The target is a bacterial Trm112 family protein.

Target sequence: MIDKELLAILACPDTRQPLALAGSDVIERINAAISAGTQKNVGGALVDTALEAGLVREDGARVYPIRDGIPVLLSEEGLPVSS

Starting minibinder: MKKKEKKKYRLIFKVLFAQLILLYKKKPSSKAKEFIERFYKIESKNYSKGEIFNFLKDLYDYLQKNGVQFLRLSEEEKDELFKKAADFYFKEIQ

This is the structural model for those sequences.
């Protein structure tokens, strides 16, 4: 898992806003959309793999997946958070 | 060095390289391939701490130019991060 000191220096590659470890409620909402086949990333690709963890942007509007303990920080891979 | 600091420096190397691999998969380029080859040469040979530091700086500059700018640090703070990460990695590969 990403440590707190590293997390404190990470930012959204688009907006430069801080990122924080996403809570279970955010992850569950995204995974529900993934299961329903409706979750796309910013690049327009359908996301078909459930998240075990992610980094939520300070405004709550975007989540970046953590895969194998490593954050995915390409802008295109961000997951818009709807609702 | 404290355990928390060791985790940060270990992870920063992995994070940078992971972004490079992800970028290369989406937009293959000869420049990205050169960075991938430099990374593997560092693992396999006698690079100095300074050479590892320069690799990290060059790699992050390349990532920034390609829209992968994820560090909330001043230029001085980035240099310090990469210097400490290079020192840590150099010790690990000895």
């Amino acid at each position: 898992m990403i440590d707190k000191e590293l997390l404190a220096i990470l930012a959204c590659p688009d907006t430069r806003q801080p990122l924080a470890l996403a809570g279970s409620d955010v992850i569950e909402r995204i995974n529900a959309a993934i299961s329903a086949g409706t979750q796309k990333n910013v690049g327009g690709a359908l996301v078909d793999t459930a998240l075990e963890a992610g980094l939520v942007r300070e405004d709550g509007a975007r989540v970046y997946p953590i895969r194998d303990g490593i954050p995915v920080l390409l802008s295109e891979e961000g997951l818009p958070v709807s609702s | 060095m404290k355990k928390k600091e060791k985790k940060k420096y270990r992870l920063i190397f992995k994070v940078l390289f992971a972004q490079l691999i992800l970028l290369y998969k989406k937009k293959p380029s000869s420049k990205a391939k050169e960075f991938i080859e430099r990374f593997y040469k560092i693992e396999s040979k006698n690079y100095s701490k300074g050479e590892i530091f320069n690799f990290l700086k060059d790699l992050y500059d390349y990532l920034q130019k390609n829209g992968v700018q994820f560090l909330r640090l001043s230029e001085e703070e980035k240099d310090e991060l990469f210097k400490k990460a290079a020192d840590f990695y150099f010790k690990e590969i000895q």

Every structure and binding change described here is a computational prediction, not an experimental observation.

## Mutant 1: L23Y

What does L23Y do in the binder's first helix?

Prediction: The modelled interaction gets stronger, and this mutant becomes the baseline. Leucine and tyrosine both only graze target L74, so the contacts don't explain the gain.

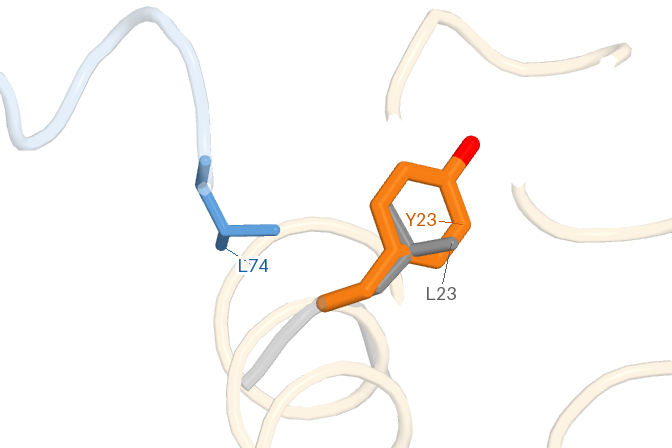
L23Y beside target L74, with the old side chain gray, the new one orange and target residues blue. These views use one predicted model apiece and draw its polar contacts as dashes; only those that persist from model to model count as bonds in the text.

## Mutant 2: I12L

Does swapping isomers with I12L, also in helix 1, matter?

Prediction: The change stabilizes the modelled complex and is kept. Isoleucine hardly reaches target L6, while leucine packs against it, probably because it branches farther from the backbone. Binder K8, L11 and K14 also gain packing on target D3, I2 and I70 respectively, though binder K7 loses D3.

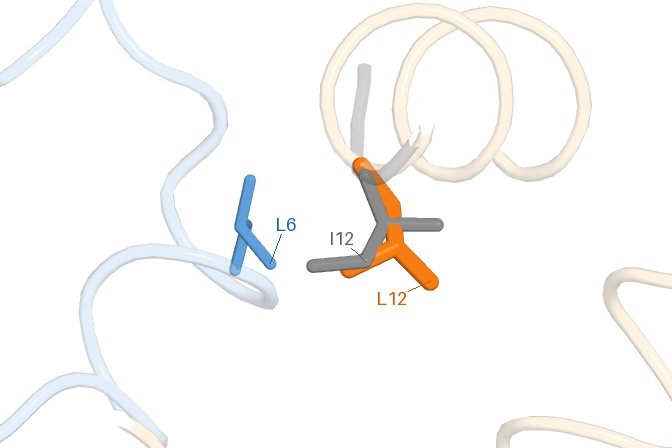
I12L with target L6.

## Mutant 3: L11R

What about a positive charge next door, with L11R?

Prediction: The modelled interaction weakens, so the baseline stays. Leucine packs against target I2, D3 and L6. Arginine keeps L6 and hydrogen bonds to the target's M1 backbone, but that apparently doesn't make up for losing I2 and D3.

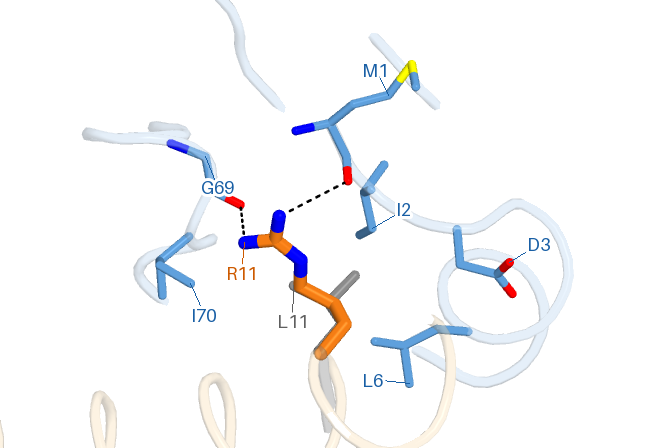
L11R with target M1, I2, D3 and L6.

## Mutant 4: K27R

How does K27R fare in the loop after helix 1?

Prediction: Modelled binding is about the same, and lysine stays. It has no consistent target contact, whereas arginine forms a salt bridge with target E76. Competition from water may leave that pair worth little.

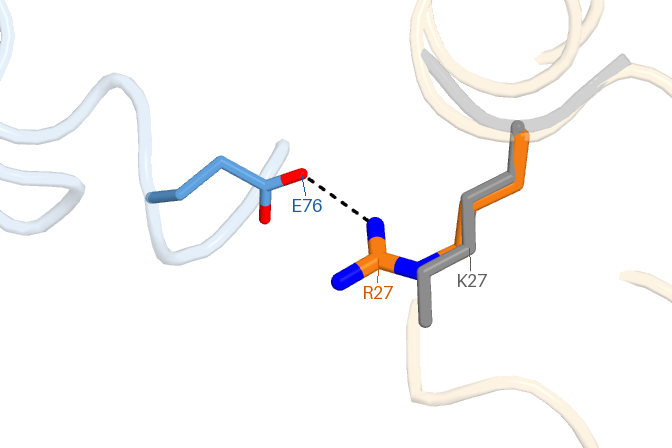
K27R with target E76.

## Mutant 5: F70L

What happens with F70L, in a later binder loop?

Prediction: This is predicted to destabilize the complex severely and is dropped. Both residues pack on target L73 and share a backbone hydrogen bond with target A11. However, binder Q69 loses its contacts with target P13 and its hydrogen bond to target R16, suggesting that the ring helps position the loop.

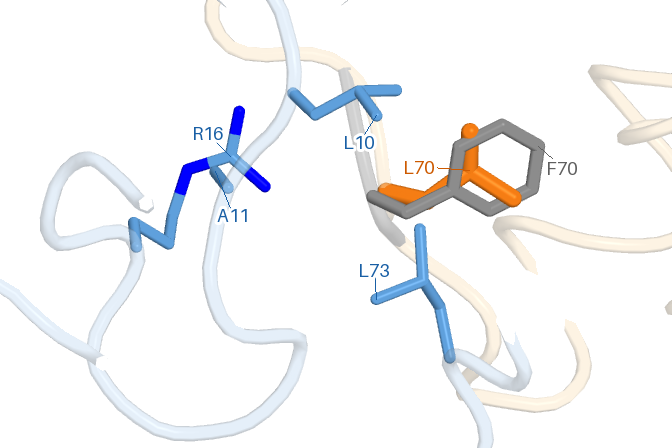
F70L with target L10, A11, R16 and L73.

## Mutant 6: R72Q

And R72Q, in the same loop?

Prediction: The modelled interaction gets much weaker, so arginine stays. It hydrogen bonds to the target's A8 backbone and lies against target I9, L10, A11 and P18. The shorter glutamine retains only the A11 packing and a backbone hydrogen bond with I9. Arginine's reach seems to matter for both packing and hydrogen bonding.

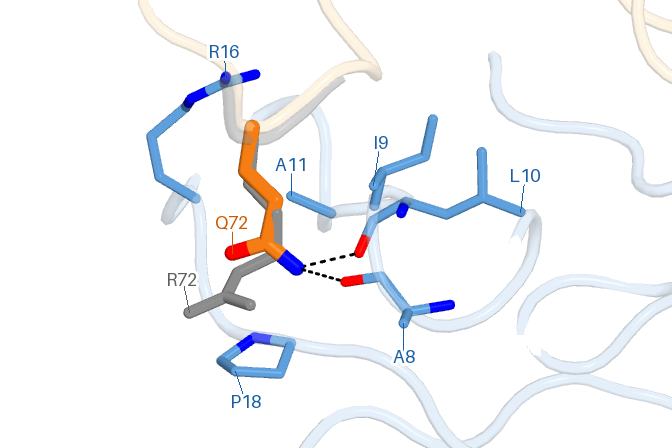
R72Q with target A8, I9, L10, A11 and P18.

## Mutant 7: L12Y

How does an aromatic ring do in helix 1, with L12Y?

Prediction: A large destabilization is predicted, and the baseline stands. Tyrosine only brushes target L6, where leucine packs. Binder K8 also loses its packing on target D3, and binder L81 on target I9. The ring is probably the wrong shape for this spot.

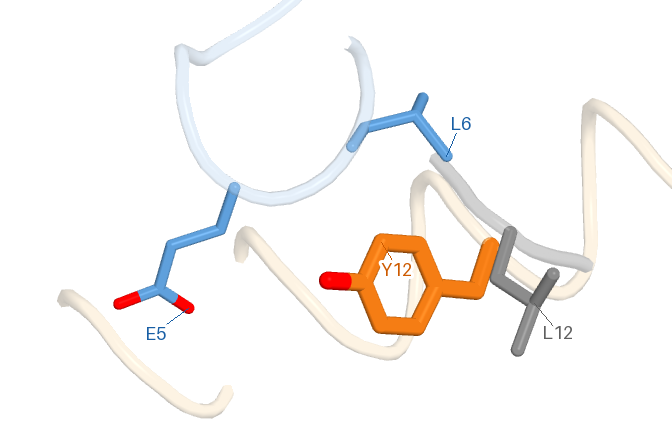
L12Y with target E5 and L6.

## Mutant 8: V15A

What does V15A do one helical turn along?

Prediction: The modelled interaction gets weaker, and valine is retained. Valine rests against target P71, while alanine merely skims target I70. A new salt bridge from binder K4 to target E5 apparently cannot replace that hydrophobic contact.

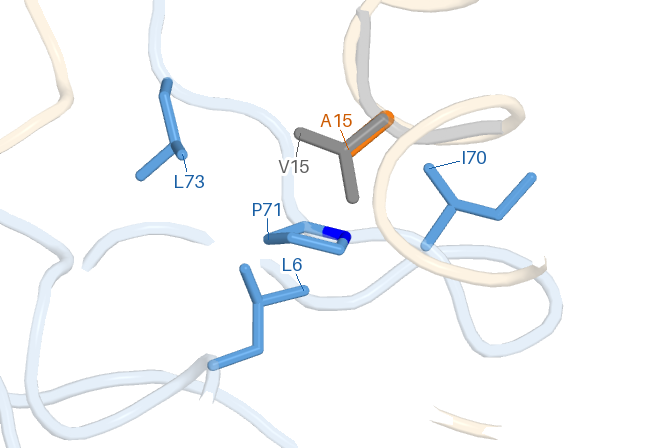
V15A with target I70 and P71.

## Mutant 9: L12E

What if position 12 becomes acidic, with L12E?

Prediction: The modelled complex is strongly destabilized, so the change is discarded. Glutamate still packs on target L6, but binder K8 loses its packing on target D3 and its salt bridge with target E5. A carboxylate likely sits poorly against a hydrophobic residue and near two target acids.

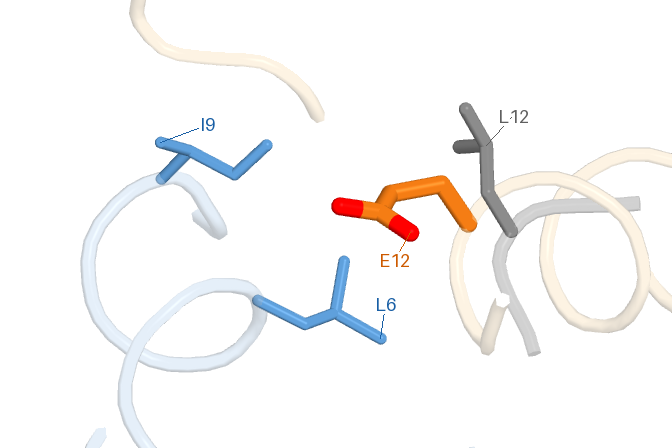
L12E with target L6 and I9.

## Mutant 10: L11Q

How does a neutral amide fare, with L11Q?

Prediction: This is predicted to stabilize the complex, giving a new baseline. Glutamine gives up leucine's contact with target L6 but keeps I2 and D3, and it hydrogen bonds to the target backbone at M1 and D3. Binder K7 gains a bond to that M1 backbone too. Unlike arginine, glutamine adds hydrogen bonds while staying packed on I2 and D3, which may explain the difference.

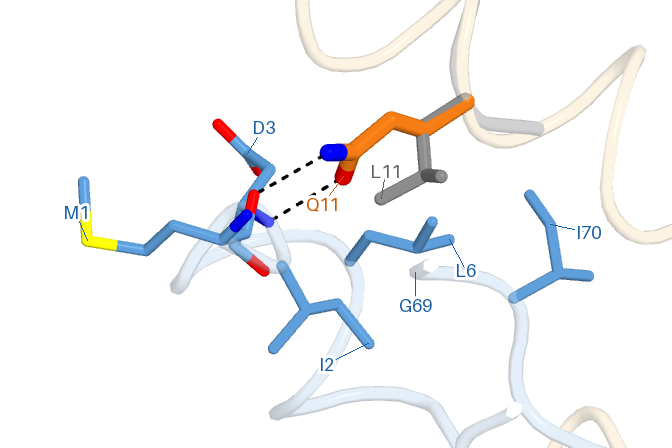
L11Q with target M1, I2, D3 and L6.

## Mutant 11: K26R

Does K26R, at the end of helix 1, make a difference?

Prediction: The modelled interaction is essentially unchanged, and lysine stays. Both residues form a salt bridge with target E77. Arginine adds packing on target L74 and E76, to no evident benefit.

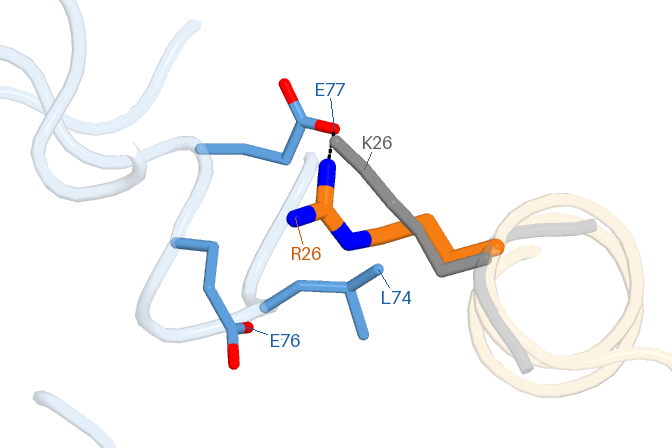
K26R with target L74, E76 and E77.

## Mutant 12: Q69K

What does Q69K do in the binder's later loop?

Prediction: Stability is predicted to hold level, and the baseline remains. Lysine loses glutamine's hydrogen bond to the target's P13 backbone, but still packs on target P13 and R16 and bonds to R16 through its own backbone. Binder F70 gains packing on target L10. The lost bond seems dispensable or compensated.

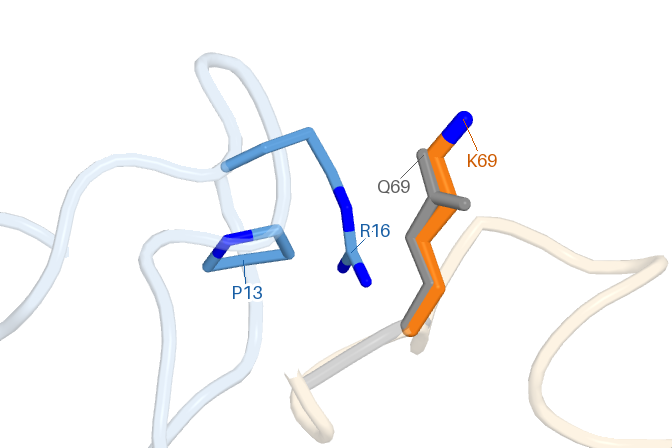
Q69K with target P13 and R16.

## Mutant 13: K27R

What does K27R do now that the baseline carries Q11?

Prediction: Again the modelled interaction is neither stronger nor weaker, so the change is left out. Arginine pairs with target E76 where lysine has no lasting partner, a reminder that a new salt bridge need not help.

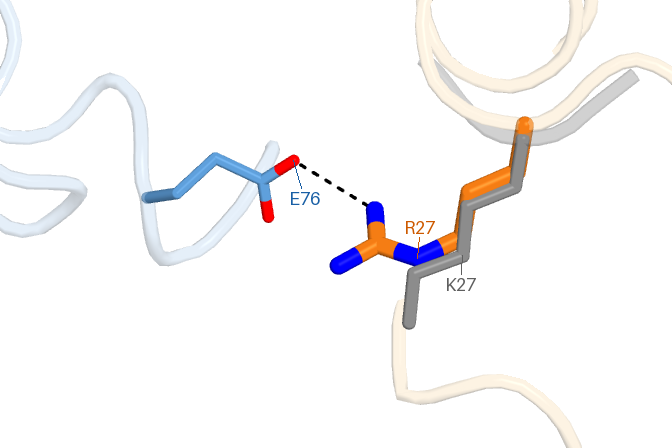
K27R with target E76.

## Mutant 14: F70M

How does a flexible side chain fare in the loop, with F70M?

Prediction: The change is predicted to destabilize the complex and is not kept. Methionine preserves the packing on target L73 and the backbone bond with target A11, yet binder Q69 again loses target P13. Its bond to target R16 survives this time, which may be why methionine costs less than leucine.

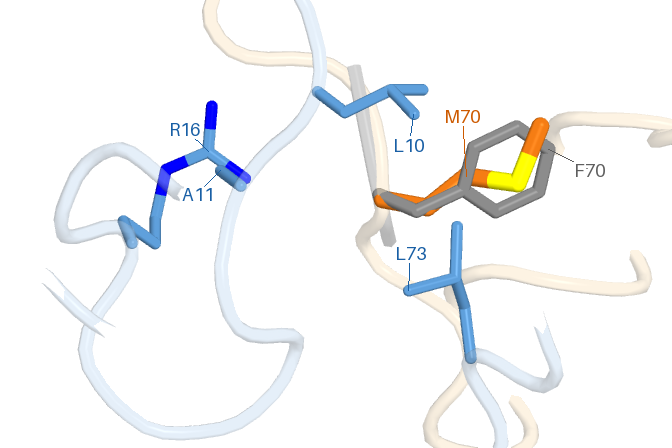
F70M with target L10, A11, R16 and L73.

## Mutant 15: L73V

What about shortening a binder loop residue with L73V?

Prediction: Modelled binding barely moves, and leucine stays. Both side chains pack against target I9, so the smaller one appears sufficient.

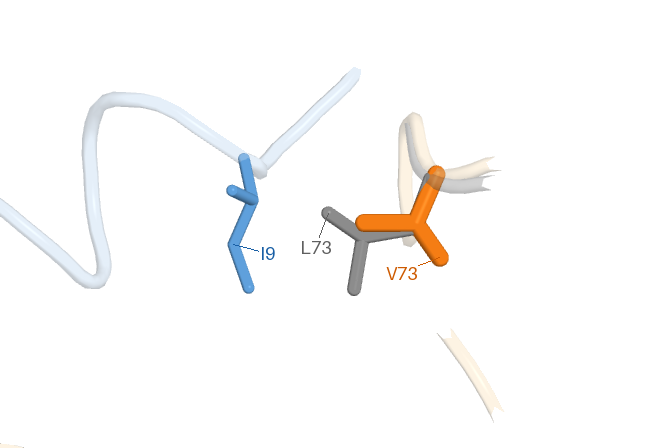
Binder L73V with target I9.

## Mutant 16: K8N

What follows from removing a charge in helix 1 with K8N?

Prediction: The modelled interaction weakens, leaving the baseline in place. Asparagine still packs on target D3, but a hydrogen bond replaces lysine's salt bridge and packing with target E5. Binder K7 loses its bond to target M1, and binder Q11 and L12 lose packing on target D3 and L6 respectively. New packing, of Q11 on target L6 and binder F70 on target L10, apparently falls short. Lysine may help seat this end of the helix.

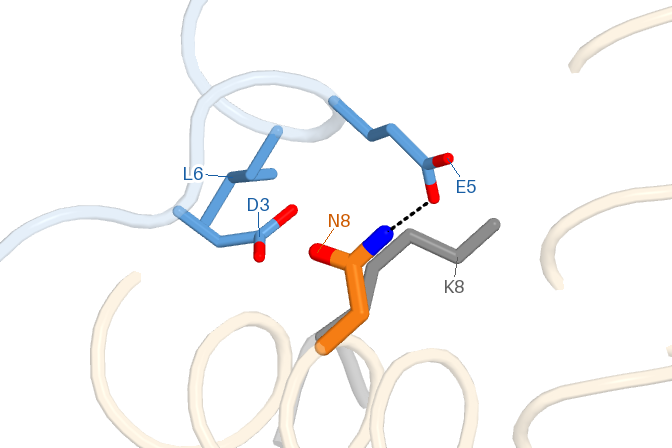
K8N with target D3, E5 and L6.

## Mutant 17: L71A

What happens when L71A trims a loop side chain?

Prediction: The modelled complex becomes far less stable, so leucine stays. It packs on target I9 and bonds to target R16 through its backbone, while alanine makes only glancing contacts. Binder Q69 also loses target P13, and binder R72 its packing on I9. Leucine probably anchors the surrounding loop.

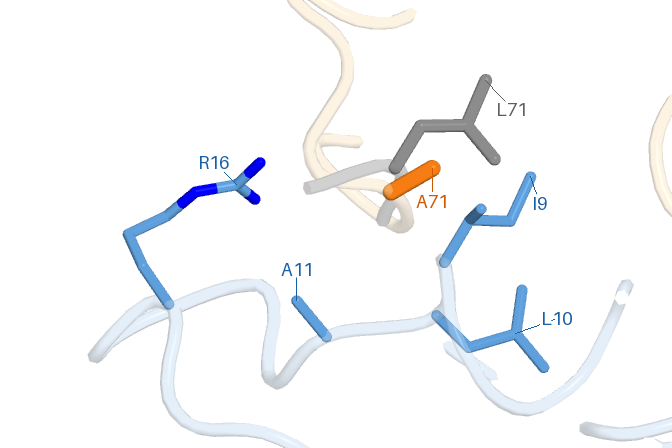
L71A with target I9, L10, A11 and R16.

## Mutant 18: L12I

Does restoring the starting residue with L12I matter in this baseline?

Prediction: The modelled interaction gets weaker, and leucine is retained. Isoleucine again scarcely reaches target L6. Binder K14 and L81 lose target I70 and I9 respectively, although binder F70 gains target L10. Across all the variants here, leucine's shape and nonpolar character seem the best match.

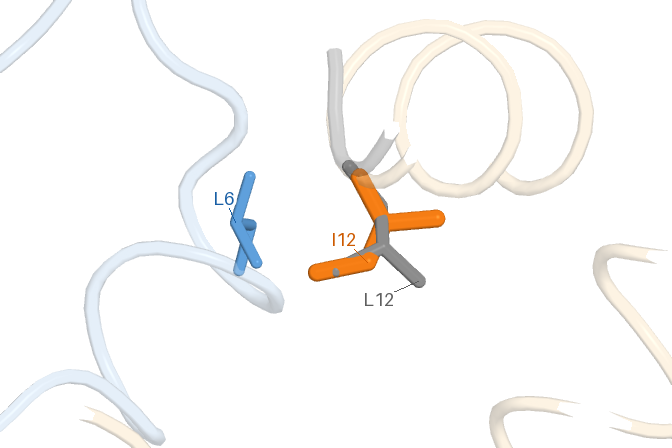
L12I with target L6.

## What this target wants

The best design carries L23Y, I12L and L11Q, and is predicted to form a much more stable complex than the starting binder.

Final sequence: MKKKEKKKYRQLFKVLFAQLILYYKKKPSSKAKEFIERFYKIESKNYSKGEIFNFLKDLYDYLQKNGVQFLRLSEEEKDELFKKAADFYFKEIQ

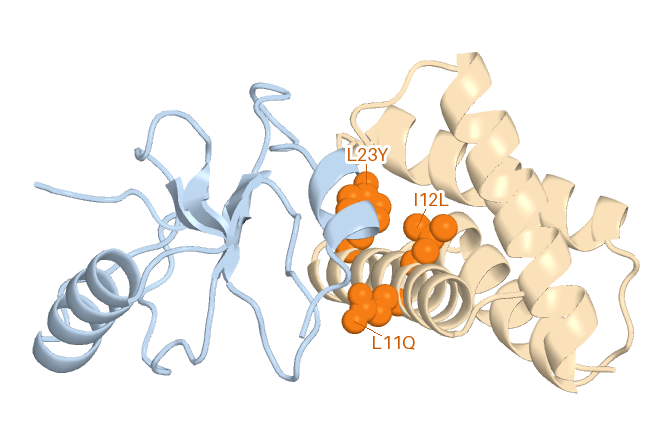
The final complex, with the target pale blue, the binder pale orange and the changed side chains as orange spheres.

Two binder segments carry most of the modelled interface. In helix 1, the predictions favor lysine at 8 for target E5, glutamine at 11 for the target's N-terminal backbone, leucine at 12 for target L6 and valine at 15 for target P71. Tyrosine is preferred at 23, for unclear reasons. Binder Q19 and L22 also contact target residues 71–74, but were never varied.

In the loop spanning binder 69–73, the predictions favor an aromatic F70, a bulky hydrophobic L71 against target I9, and a long R72 reaching the target's A8 backbone. Position 69 tolerates lysine and 73 tolerates valine, while arginine at 26 or 27 adds contacts without predicted benefit.

The predictions argue against asparagine at binder position 8, arginine at 11, isoleucine, tyrosine or glutamate at 12, alanine at 15 or 71, losing the ring at 70, and shortening 72 to glutamine.